# Mutating an antibody Fv against a Sulfurimonadaceae globin

The target is a globin domain-containing protein from Sulfurimonadaceae: MIPEEHFKNLQKSAPKVAENIHEITERTFTLLFDAHPELKVLFKDVSREYPREFGSAVLALSSLIDRPDKLQLFAVKFKAMHPSVSPEAFGFMFEALLRAMKQVMGLKALPKAINAWDAAITHFREHYL

The starting Fv, with its heavy chain (HC) and light chain (LC) each numbered sequentially: VH: QVQLLESGAVLARPGTSVKISCKASGFTLTDYDMHWVKQRPGQGLEWIGGNNADDGSTMYDPKFQGRVTITADTSTSTVFMELSSLRSEDTAVYYCARGDRARFDYWGQGTLVTVSS VL: DIQMTQSPSSLSASVGDRVTITCKASQDVYSQLSWYQQKPEKAPKSLIYYSFLLDDGVPSRFSGSGSGTDYTLTISSLQPEDFATYYCLQLFSSIPTFGGGTKVEIK

Backbone model:
Amino acid sequence: MIPEEHFKNLQKSAPKVAENIHEITERTFTLLFDAHPELKVLFKDVSREYPREFGSAVLALSSLIDRPDKLQLFAVKFKAMHPSVSPEAFGFMFEALLRAMKQVMGLKALPKAINAWDAAITHFREHYL
Amino acid sequence: QVQLLESGAVLARPGTSVKISCKASGFTLTDYDMHWVKQRPGQGLEWIGGNNADDGSTMYDPKFQGRVTITADTSTSTVFMELSSLRSEDTAVYYCARGDRARFDYWGQGTLVTVSS
Amino acid sequence: DIQMTQSPSSLSASVGDRVTITCKASQDVYSQLSWYQQKPEKAPKSLIYYSFLLDDGVPSRFSGSGSGTDYTLTISSLQPEDFATYYCLQLFSSIPTFGGGTKVEIK
Repeated sequence: MIPEEHFKNLQKSAPKVAENIHEITERTFTLLFDAHPELKVLFKDVSREYPREFGSAVLALSSLIDRPDKLQLFAVKFKAMHPSVSPEAFGFMFEALLRAMKQVMGLKALPKAINAWDAAITHFREHYL
Repeated sequence: QVQLLESGAVLARPGTSVKISCKASGFTLTDYDMHWVKQRPGQGLEWIGGNNADDGSTMYDPKFQGRVTITADTSTSTVFMELSSLRSEDTAVYYCARGDRARFDYWGQGTLVTVSS
Repeated sequence: DIQMTQSPSSLSASVGDRVTITCKASQDVYSQLSWYQQKPEKAPKSLIYYSFLLDDGVPSRFSGSGSGTDYTLTISSLQPEDFATYYCLQLFSSIPTFGGGTKVEIK
């Protein structure tokens, strides 16, 4: 479980992330492949729906972070969508996500919100992936 | 236990206003968005508006904009919906609902508003 | 506004039948889609949220699927207590919108 301050800030910021989710997910993969071009091969066979599915996953995280049973079910589905992705590659993906949120949301990205998303992502990586 | 208790049925005349209450218990009102939903007899569900009692923000469906006001009193854990300039098509059951995790998880019992000349 | 087109508007089925109800969104709702059951003269009850997660106490014969714009509620083996009207709801946008409803009649 994450600290209550982060949970509160996560929930308050989720609507703003949702408003920008399309651009955030596209930027995430641009940043990921710029930093780690070798990872492109892992995503070559992914359908056109992959950025959408990742965006759905990002939004689901904010809804499920305090429900371990539901978050576990979600994690199983999320991993099934990325069968070739190692834990290390997931780490790079989530690092790119946080940078993308910051770039896309700009001045609308409050530090409290970014810190909350970082805490949620870290918790998800450490306990479910 | 989470409970939403709405005020009683209302009989109103066209052109007047009605104010409905929704008293929340079992949770802290400022932790959740609260919503109002309309259902005309034999018809489907229609979202009216919502309120976040933490920051005071409110959102309304454009169909109701200008006629509806949603407010909250955190000291009594109560949300209100006032609908003005009543018409016959406003005859409906009005539900309050708690928003949590991309769904309405708890609902009030509904308040019947009847508008007749 | 995001429009939710729910189909069919009504259906009749026998106990034990597999029932499928669909909702189509006018734009992507990123799986922020929930399903509700409403019995006559009662408030709606939450069944499924985030397109596929069952709410607590909901029987496992109910399932949800879909992504993007296309979402489905399935009842794998219809029971007499499943006579009700079913609604989808998107909560992705700042203006939530319901589907038009599906009345399930048991014969």

All structures and binding effects described here are predicted by computation, and none has been measured.

## HC R101G

With the starting Fv as the reference, what happens when HC Arg101 in CDR-H3 becomes glycine?

The design is predicted to bind far more weakly and is dropped. HC Arg101 forms a salt bridge with target Asp66 and rests against target Ser63 and Arg67, despite sharing the latter's charge. With glycine, no reliable binding arrangement emerges. Losing the salt bridge and loosening the loop could both contribute.

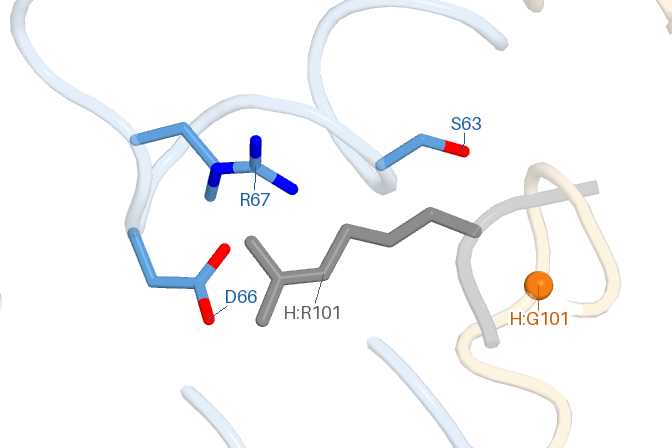
HC R101G near target Ser63, Asp66 and Arg67, with the old side chain gray, the new one orange and target residues blue. Throughout, dashed lines are the polar contacts of just the one model drawn; a bond that most other predictions lack is treated as absent in the text.

## HC A102V

How does valine compare with alanine at the next CDR-H3 position?

Predicted affinity is much higher, and this design becomes the reference. HC Ala102 has no consistent partner, whereas valine reaches target Ser63. HC Arg101 gives up Ser63 and hydrogen bonds to target Gln11, while LC Tyr49 gains contact with target Lys70. The added methyl groups probably fill a small gap and help nearby side chains settle.

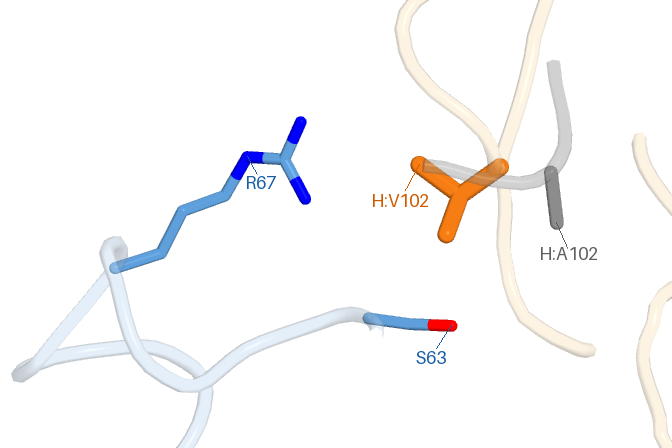
HC A102V beside target Ser63 and Arg67.

## HC V102Y

What does tyrosine do at the same position?

It makes a far poorer predicted binder, so valine stays. HC Val102 fits against target Ser63, but the tyrosine design cannot be placed on the target with confidence. A space against a helix that suits valine may be too shallow for an aromatic ring.

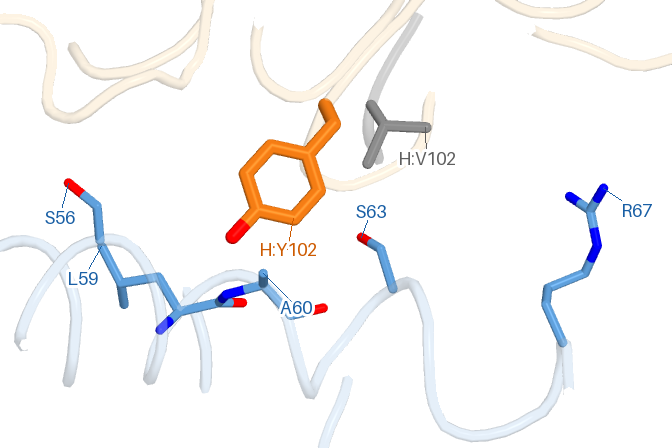
HC V102Y with target Ser56, Leu59, Ala60, Ser63 and Arg67.

## HC D100H

What follows from replacing HC Asp100 in CDR-H3 with histidine?

The mutation is predicted to destabilize the complex severely and is not kept. In the reference, HC Asp100 forms a salt bridge with target Arg67. Histidine is bulkier and cannot supply the negative charge, which plausibly explains why no convincing complex is found.

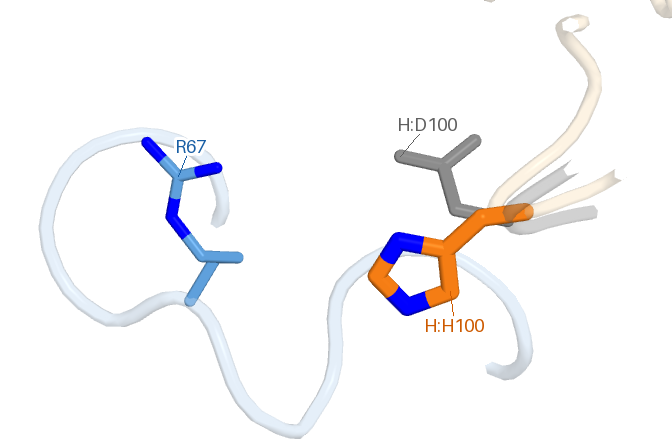
HC D100H beside target Arg67.

## HC R103Y, LC S31N and LC F52L

How does a design fare with these mutations in CDR-H3, CDR-L1 and CDR-L2, respectively?

It underperforms in silico, leaving the reference unchanged. HC Tyr103 removes a positive charge near target Arg67 but only grazes that residue. LC Asn31 packs against and hydrogen bonds to target Ser56, which serine hardly reaches. LC Leu52 keeps phenylalanine's contact with target Lys77 but loses target Phe74. The lost aromatic contact may outweigh the apparent gains, though the three effects cannot be separated.

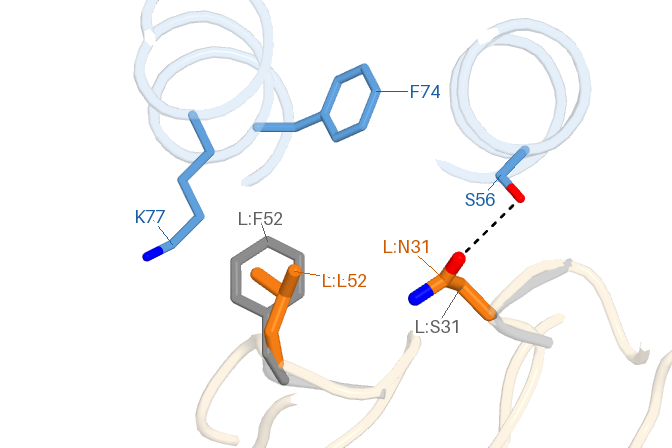
LC F52L and LC S31N with target Ser56, Phe74 and Lys77.

## HC R101Q

What is the effect of glutamine, a long and neutral polar residue, in place of HC Arg101?

Predicted affinity is far lower, and arginine is retained. In the reference it lies against target Gln11, hydrogen bonds to it and pairs with target Asp66. The glutamine design has no dependable bound structure. Since glutamine can still form hydrogen bonds yet fares badly like glycine, the position appears to need arginine's charge, its reach or both.

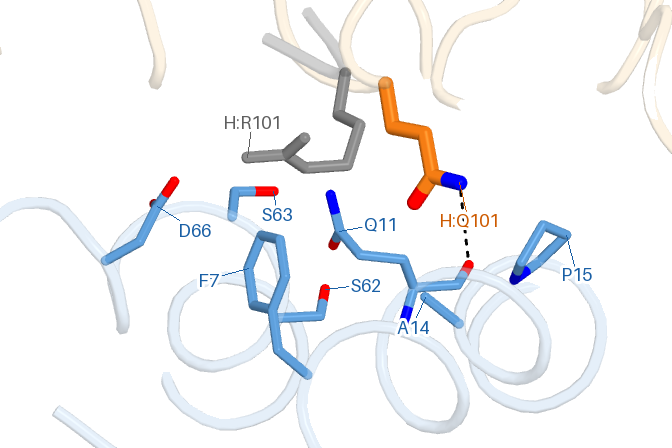
HC R101Q amid target residues including Phe7, Gln11, Ser62, Ser63 and Asp66.

## HC D100F, HC R103K and LC F92Y

What results when two CDR-H3 mutations accompany a tyrosine in CDR-L3?

This design is predicted to bind much more weakly and is set aside. In the reference, HC Asp100 pairs with target Arg67, HC Arg103 lies near that same positive charge, and LC Phe92 covers target Ala18, Ile21 and Leu59. The new contacts are too uncertain to describe. Removing the aspartate is a plausible cause, given HC D100H, but either other mutation could contribute.

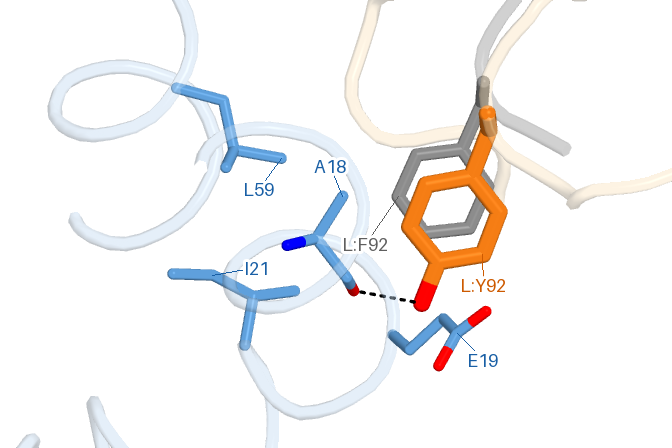
LC F92Y with target Ala18, Glu19, Ile21 and Leu59.

## HC D100S, LC L53Q and LC D56E

Where does serine at HC position 100, together with two CDR-L2 mutations, leave the design?

It underperforms the reference by a wide margin in silico, and nothing is carried forward. Serine removes the charge that pairs with target Arg67. Glutamine puts a polar group where LC Leu53 meets the hydrophobic target residues Leu64 and Leu73, and glutamate lengthens LC Asp56, which only brushes target Lys70. The first two look costlier chemically, but there is no trustworthy model of the complex to confirm this.

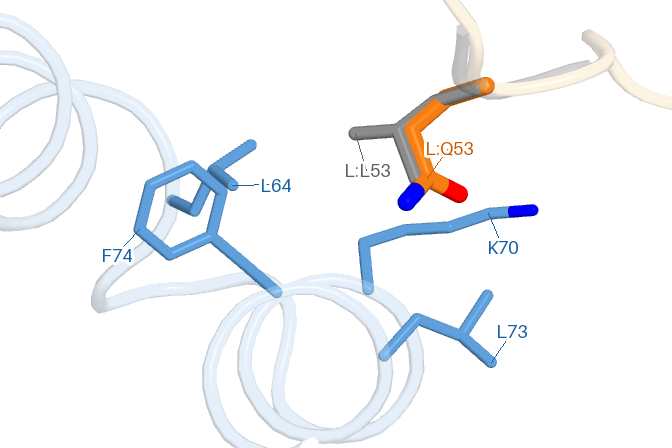
LC L53Q, overlaid on the reference's bound position, with target Leu64, Lys70, Leu73 and Phe74.

## LC F92Y

What does the CDR-L3 tyrosine do on its own?

Alone, it is predicted to destabilize the complex greatly, so phenylalanine remains. LC Tyr92 keeps the contacts with target Ala18, Ile21 and Leu59 and adds a hydrogen bond to the Ala18 backbone. The contacts therefore do not explain the result. One possibility is that stripping water from a hydroxyl in this hydrophobic patch costs more than the new bond repays.

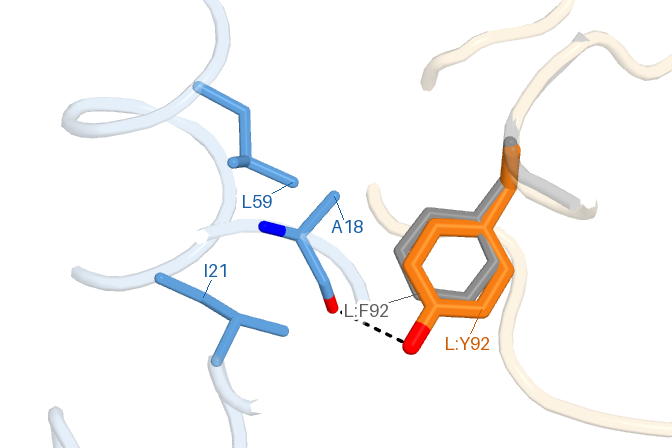
LC F92Y beside target Ala18, Ile21 and Leu59.

## LC S31P

How does the design respond to proline in place of LC Ser31 in CDR-L1?

It becomes a poorer predicted binder, and the reference stands. Both residues make only glancing contact with target Ser56. Elsewhere, HC Arg101 no longer sits close to the like charge of target Arg67, which would hardly be expected to hurt. With no clear cause in the contacts, proline's restriction of the loop backbone is a possible explanation.

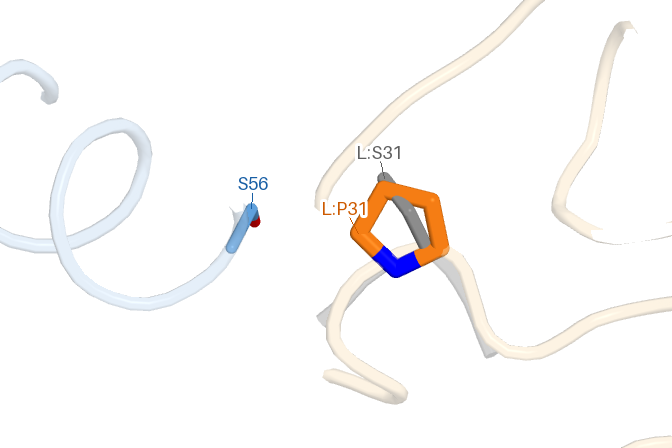
LC S31P next to target Ser56.

## HC V102G

What happens when glycine replaces HC Val102?

Binding is predicted to be far weaker, and valine again stays. Glycine loses the contact with target Ser63. The salt bridge from HC Asp100 to target Arg67 also disappears, as do the hydrogen bond from HC Arg101 to target Gln11 and LC Tyr49's contact with target Lys70.

New contacts, from HC Arg101 and LC Tyr50 to target Ser63 and from LC Gln32 to target Leu59, evidently do not compensate. Taken together, the results at this position suggest that glycine and alanine are too small and tyrosine too large.

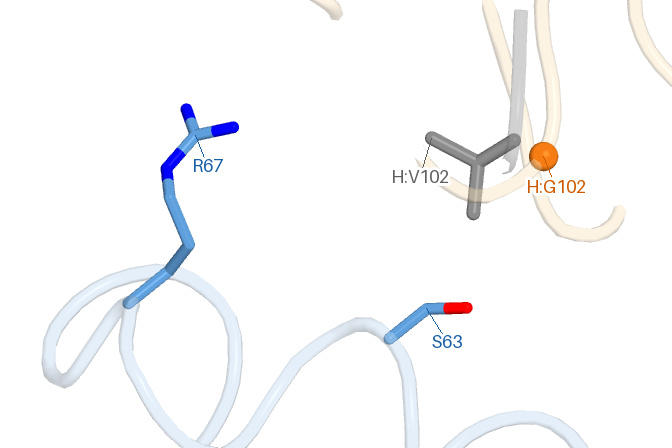
HC V102G with target Ser63 and Arg67.

## LC Y49F

What comes of removing the hydroxyl from LC Tyr49, a framework residue bordering CDR-L2?

The design is predicted to bind more tightly and takes over as the reference. Either ring lies against target Lys70, so the contacts offer no direct explanation. The ring may do the useful work against lysine's hydrocarbon stem, while the hydroxyl may be partly buried without a good partner.

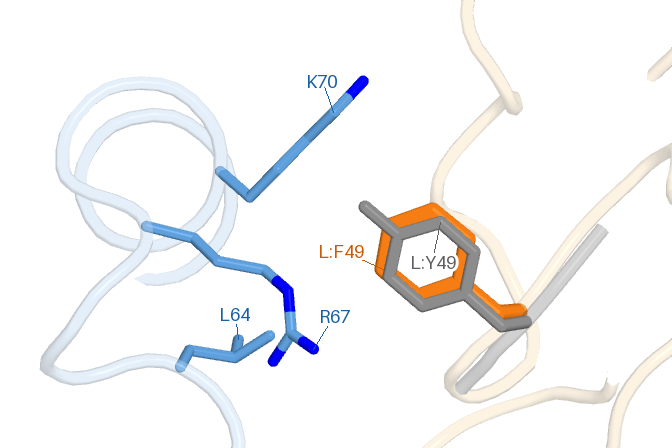
LC Y49F near target Leu64, Arg67 and Lys70.

## HC R101V, LC Y30Q and LC Q32W

How does valine at HC position 101 perform alongside two CDR-L1 mutations?

The combination has much lower predicted affinity and is discarded. Valine cannot reproduce HC Arg101's bonds to target Gln11 and Asp66. Glutamine removes the LC Tyr30 ring that spans target Ile21, Arg52, Gly55 and Leu59, while tryptophan adds bulk where LC Gln32 skims target Leu59. No well-defined complex results. Earlier mutations of HC Arg101 make its loss a likely contributor, though not necessarily the only one.

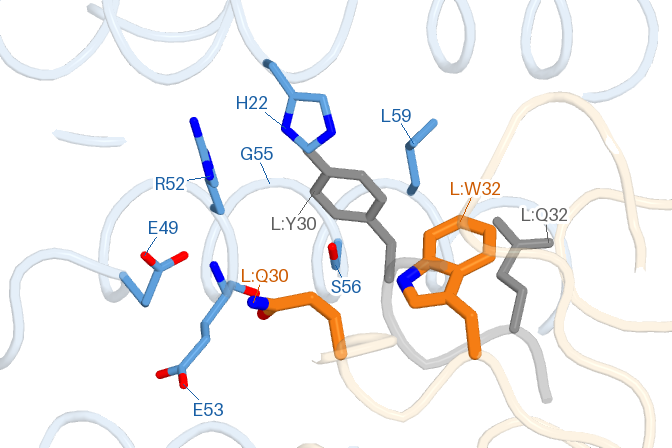
LC Y30Q and LC Q32W with target residues including His22, Arg52, Gly55, Ser56 and Leu59.

## LC F49M, LC Y50F and LC F52S

What is the outcome of mutating three aromatic residues in and beside CDR-L2?

The result is a much poorer predicted binder, so the reference holds. LC Met49 still meets target Lys70. LC Phe50 touches target Ser56, Ala60 and Phe74, but lacks tyrosine's contact with target Ser63 and its hydrogen bonds to the Ser56 and Ala60 backbone. LC Ser52 loses target Phe74 and scarcely reaches target Lys77.

LC Ser31 also loses a hydrogen bond it makes to target Ser56 in this reference, and LC Leu53 leaves target Leu64. These losses apparently outweigh new packing of HC Asp100 against target Arg67 and LC Tyr30 against target Ser56, but no single mutation can be blamed.

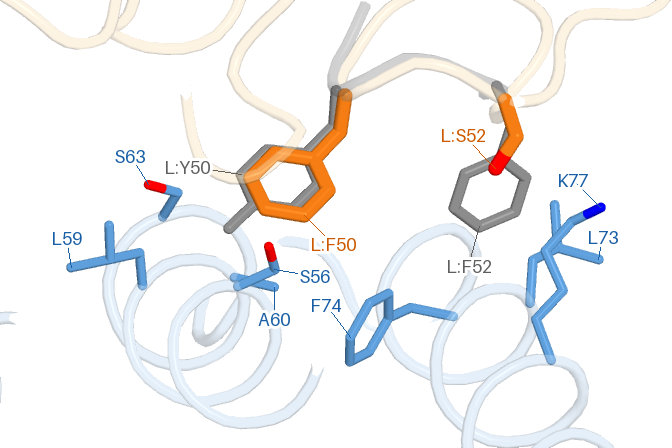
LC Y50F and LC F52S with target residues including Ser56, Ala60, Ser63, Phe74 and Lys77.

## LC F52P

How does proline alone compare with LC Phe52?

It underperforms badly in silico and is not adopted. Proline keeps contact with target Lys77 but not target Phe74. LC Ser31 loses its hydrogen bond to target Ser56, and LC Tyr50 and Leu53 lose contact with target Ser63 and Leu64, respectively. Proline may distort the loop, but leucine, serine and proline all give up target Phe74, which suggests that the aromatic ring matters.

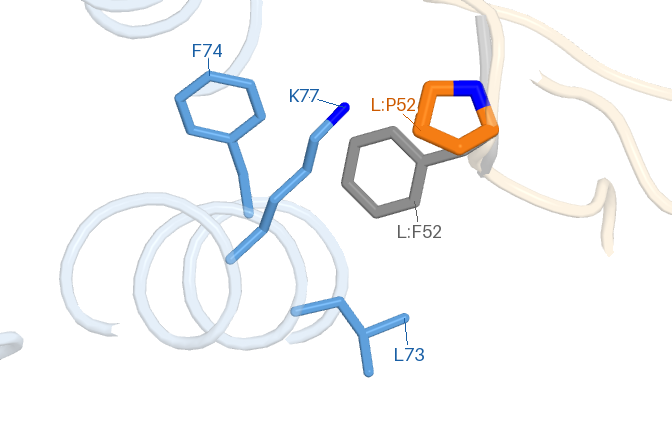
LC F52P beside target Leu73, Phe74 and Lys77.

## LC S31G, LC Q32K and LC D56N

What do glycine and lysine in CDR-L1 do when combined with asparagine in CDR-L2?

Together they are predicted to stabilize the complex, and all three enter the reference. Where glutamine only grazes target Leu59, LC Lys32 packs against it and hydrogen bonds to target Ser63. LC Gly31 gives up serine's hydrogen bond to target Ser56, while LC Tyr30 gains packing there.

LC Asn56 only brushes target Lys70, sacrificing the salt bridge that aspartate makes in the preceding reference, but it also removes a negative charge near target Asp69. The lysine's contacts are an appealing explanation, although this design does not isolate them.

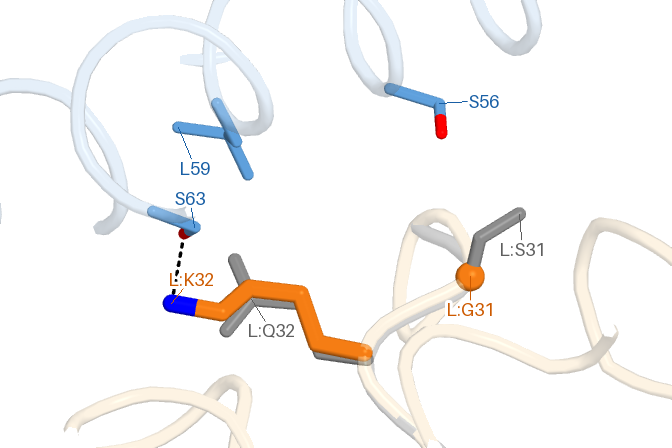
LC Q32K and LC S31G with target Ser56, Leu59 and Ser63.

## LC K32N

What changes when LC Lys32 becomes asparagine?

Predicted affinity is lower, so lysine is kept. The shorter side chain makes no lasting contact with the target, forfeiting both Leu59 and the hydrogen bond to Ser63. HC Val102 and LC Tyr50 also lose their packing against target Ser63. This supports a role for lysine's reach, without showing how much of the previous gain it supplies.

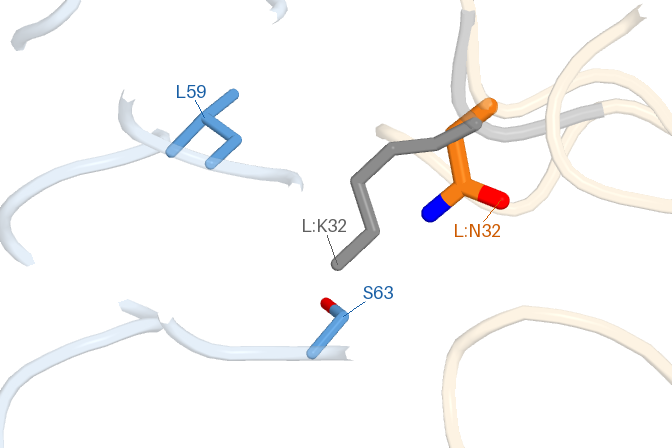
LC K32N near target Leu59 and Ser63.

## HC A102V with LC S31G, Q32K, Y49F and D56N

The best design overall carries these five mutations. It is predicted to bind much more tightly than the starting Fv, and its interface is modelled with confidence.

Its sequence is: VH: QVQLLESGAVLARPGTSVKISCKASGFTLTDYDMHWVKQRPGQGLEWIGGNNADDGSTMYDPKFQGRVTITADTSTSTVFMELSSLRSEDTAVYYCARGDRVRFDYWGQGTLVTVSS VL: DIQMTQSPSSLSASVGDRVTITCKASQDVYGKLSWYQQKPEKAPKSLIFYSFLLDNGVPSRFSGSGSGTDYTLTISSLQPEDFATYYCLQLFSSIPTFGGGTKVEIK

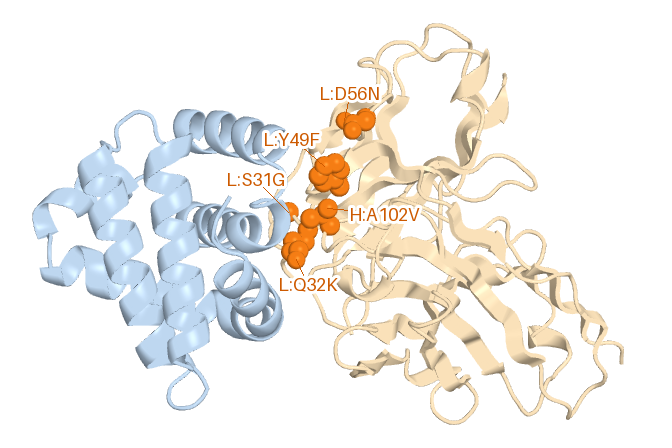
The whole final complex, with the target pale blue, the binder pale orange and side chains that differ from the start as orange spheres.

## What this target wants from a binder

In CDR-H3, the predictions favor complementary charges: HC Asp100 for target Arg67, and HC Arg101 for target Asp66, with a hydrogen bond to target Gln11. Every design replacing either is a far poorer predicted binder. Around target Ser63, they favor a compact, branched valine at HC position 102 and a long lysine at LC position 32.

On the light chain, the predictions favor aromatic and hydrophobic side chains against the target's helices. LC Phe92 covers target Ala18, Ile21 and Leu59, LC Phe52 meets target Phe74 and Lys77, and LC Phe49 lies against target Lys70. LC Tyr30, Tyr50 and Leu53 also look worth keeping, although they are mutated only in combinations. The salt bridge from LC Asp28 to target Arg52 remains untested.

The predictions argue against glycine or a bulky ring at HC position 102, proline at LC positions 31 and 52, and added hydroxyls on the rings at LC positions 49 and 92. As LC F92Y shows, an extra hydrogen bond does not guarantee higher predicted affinity.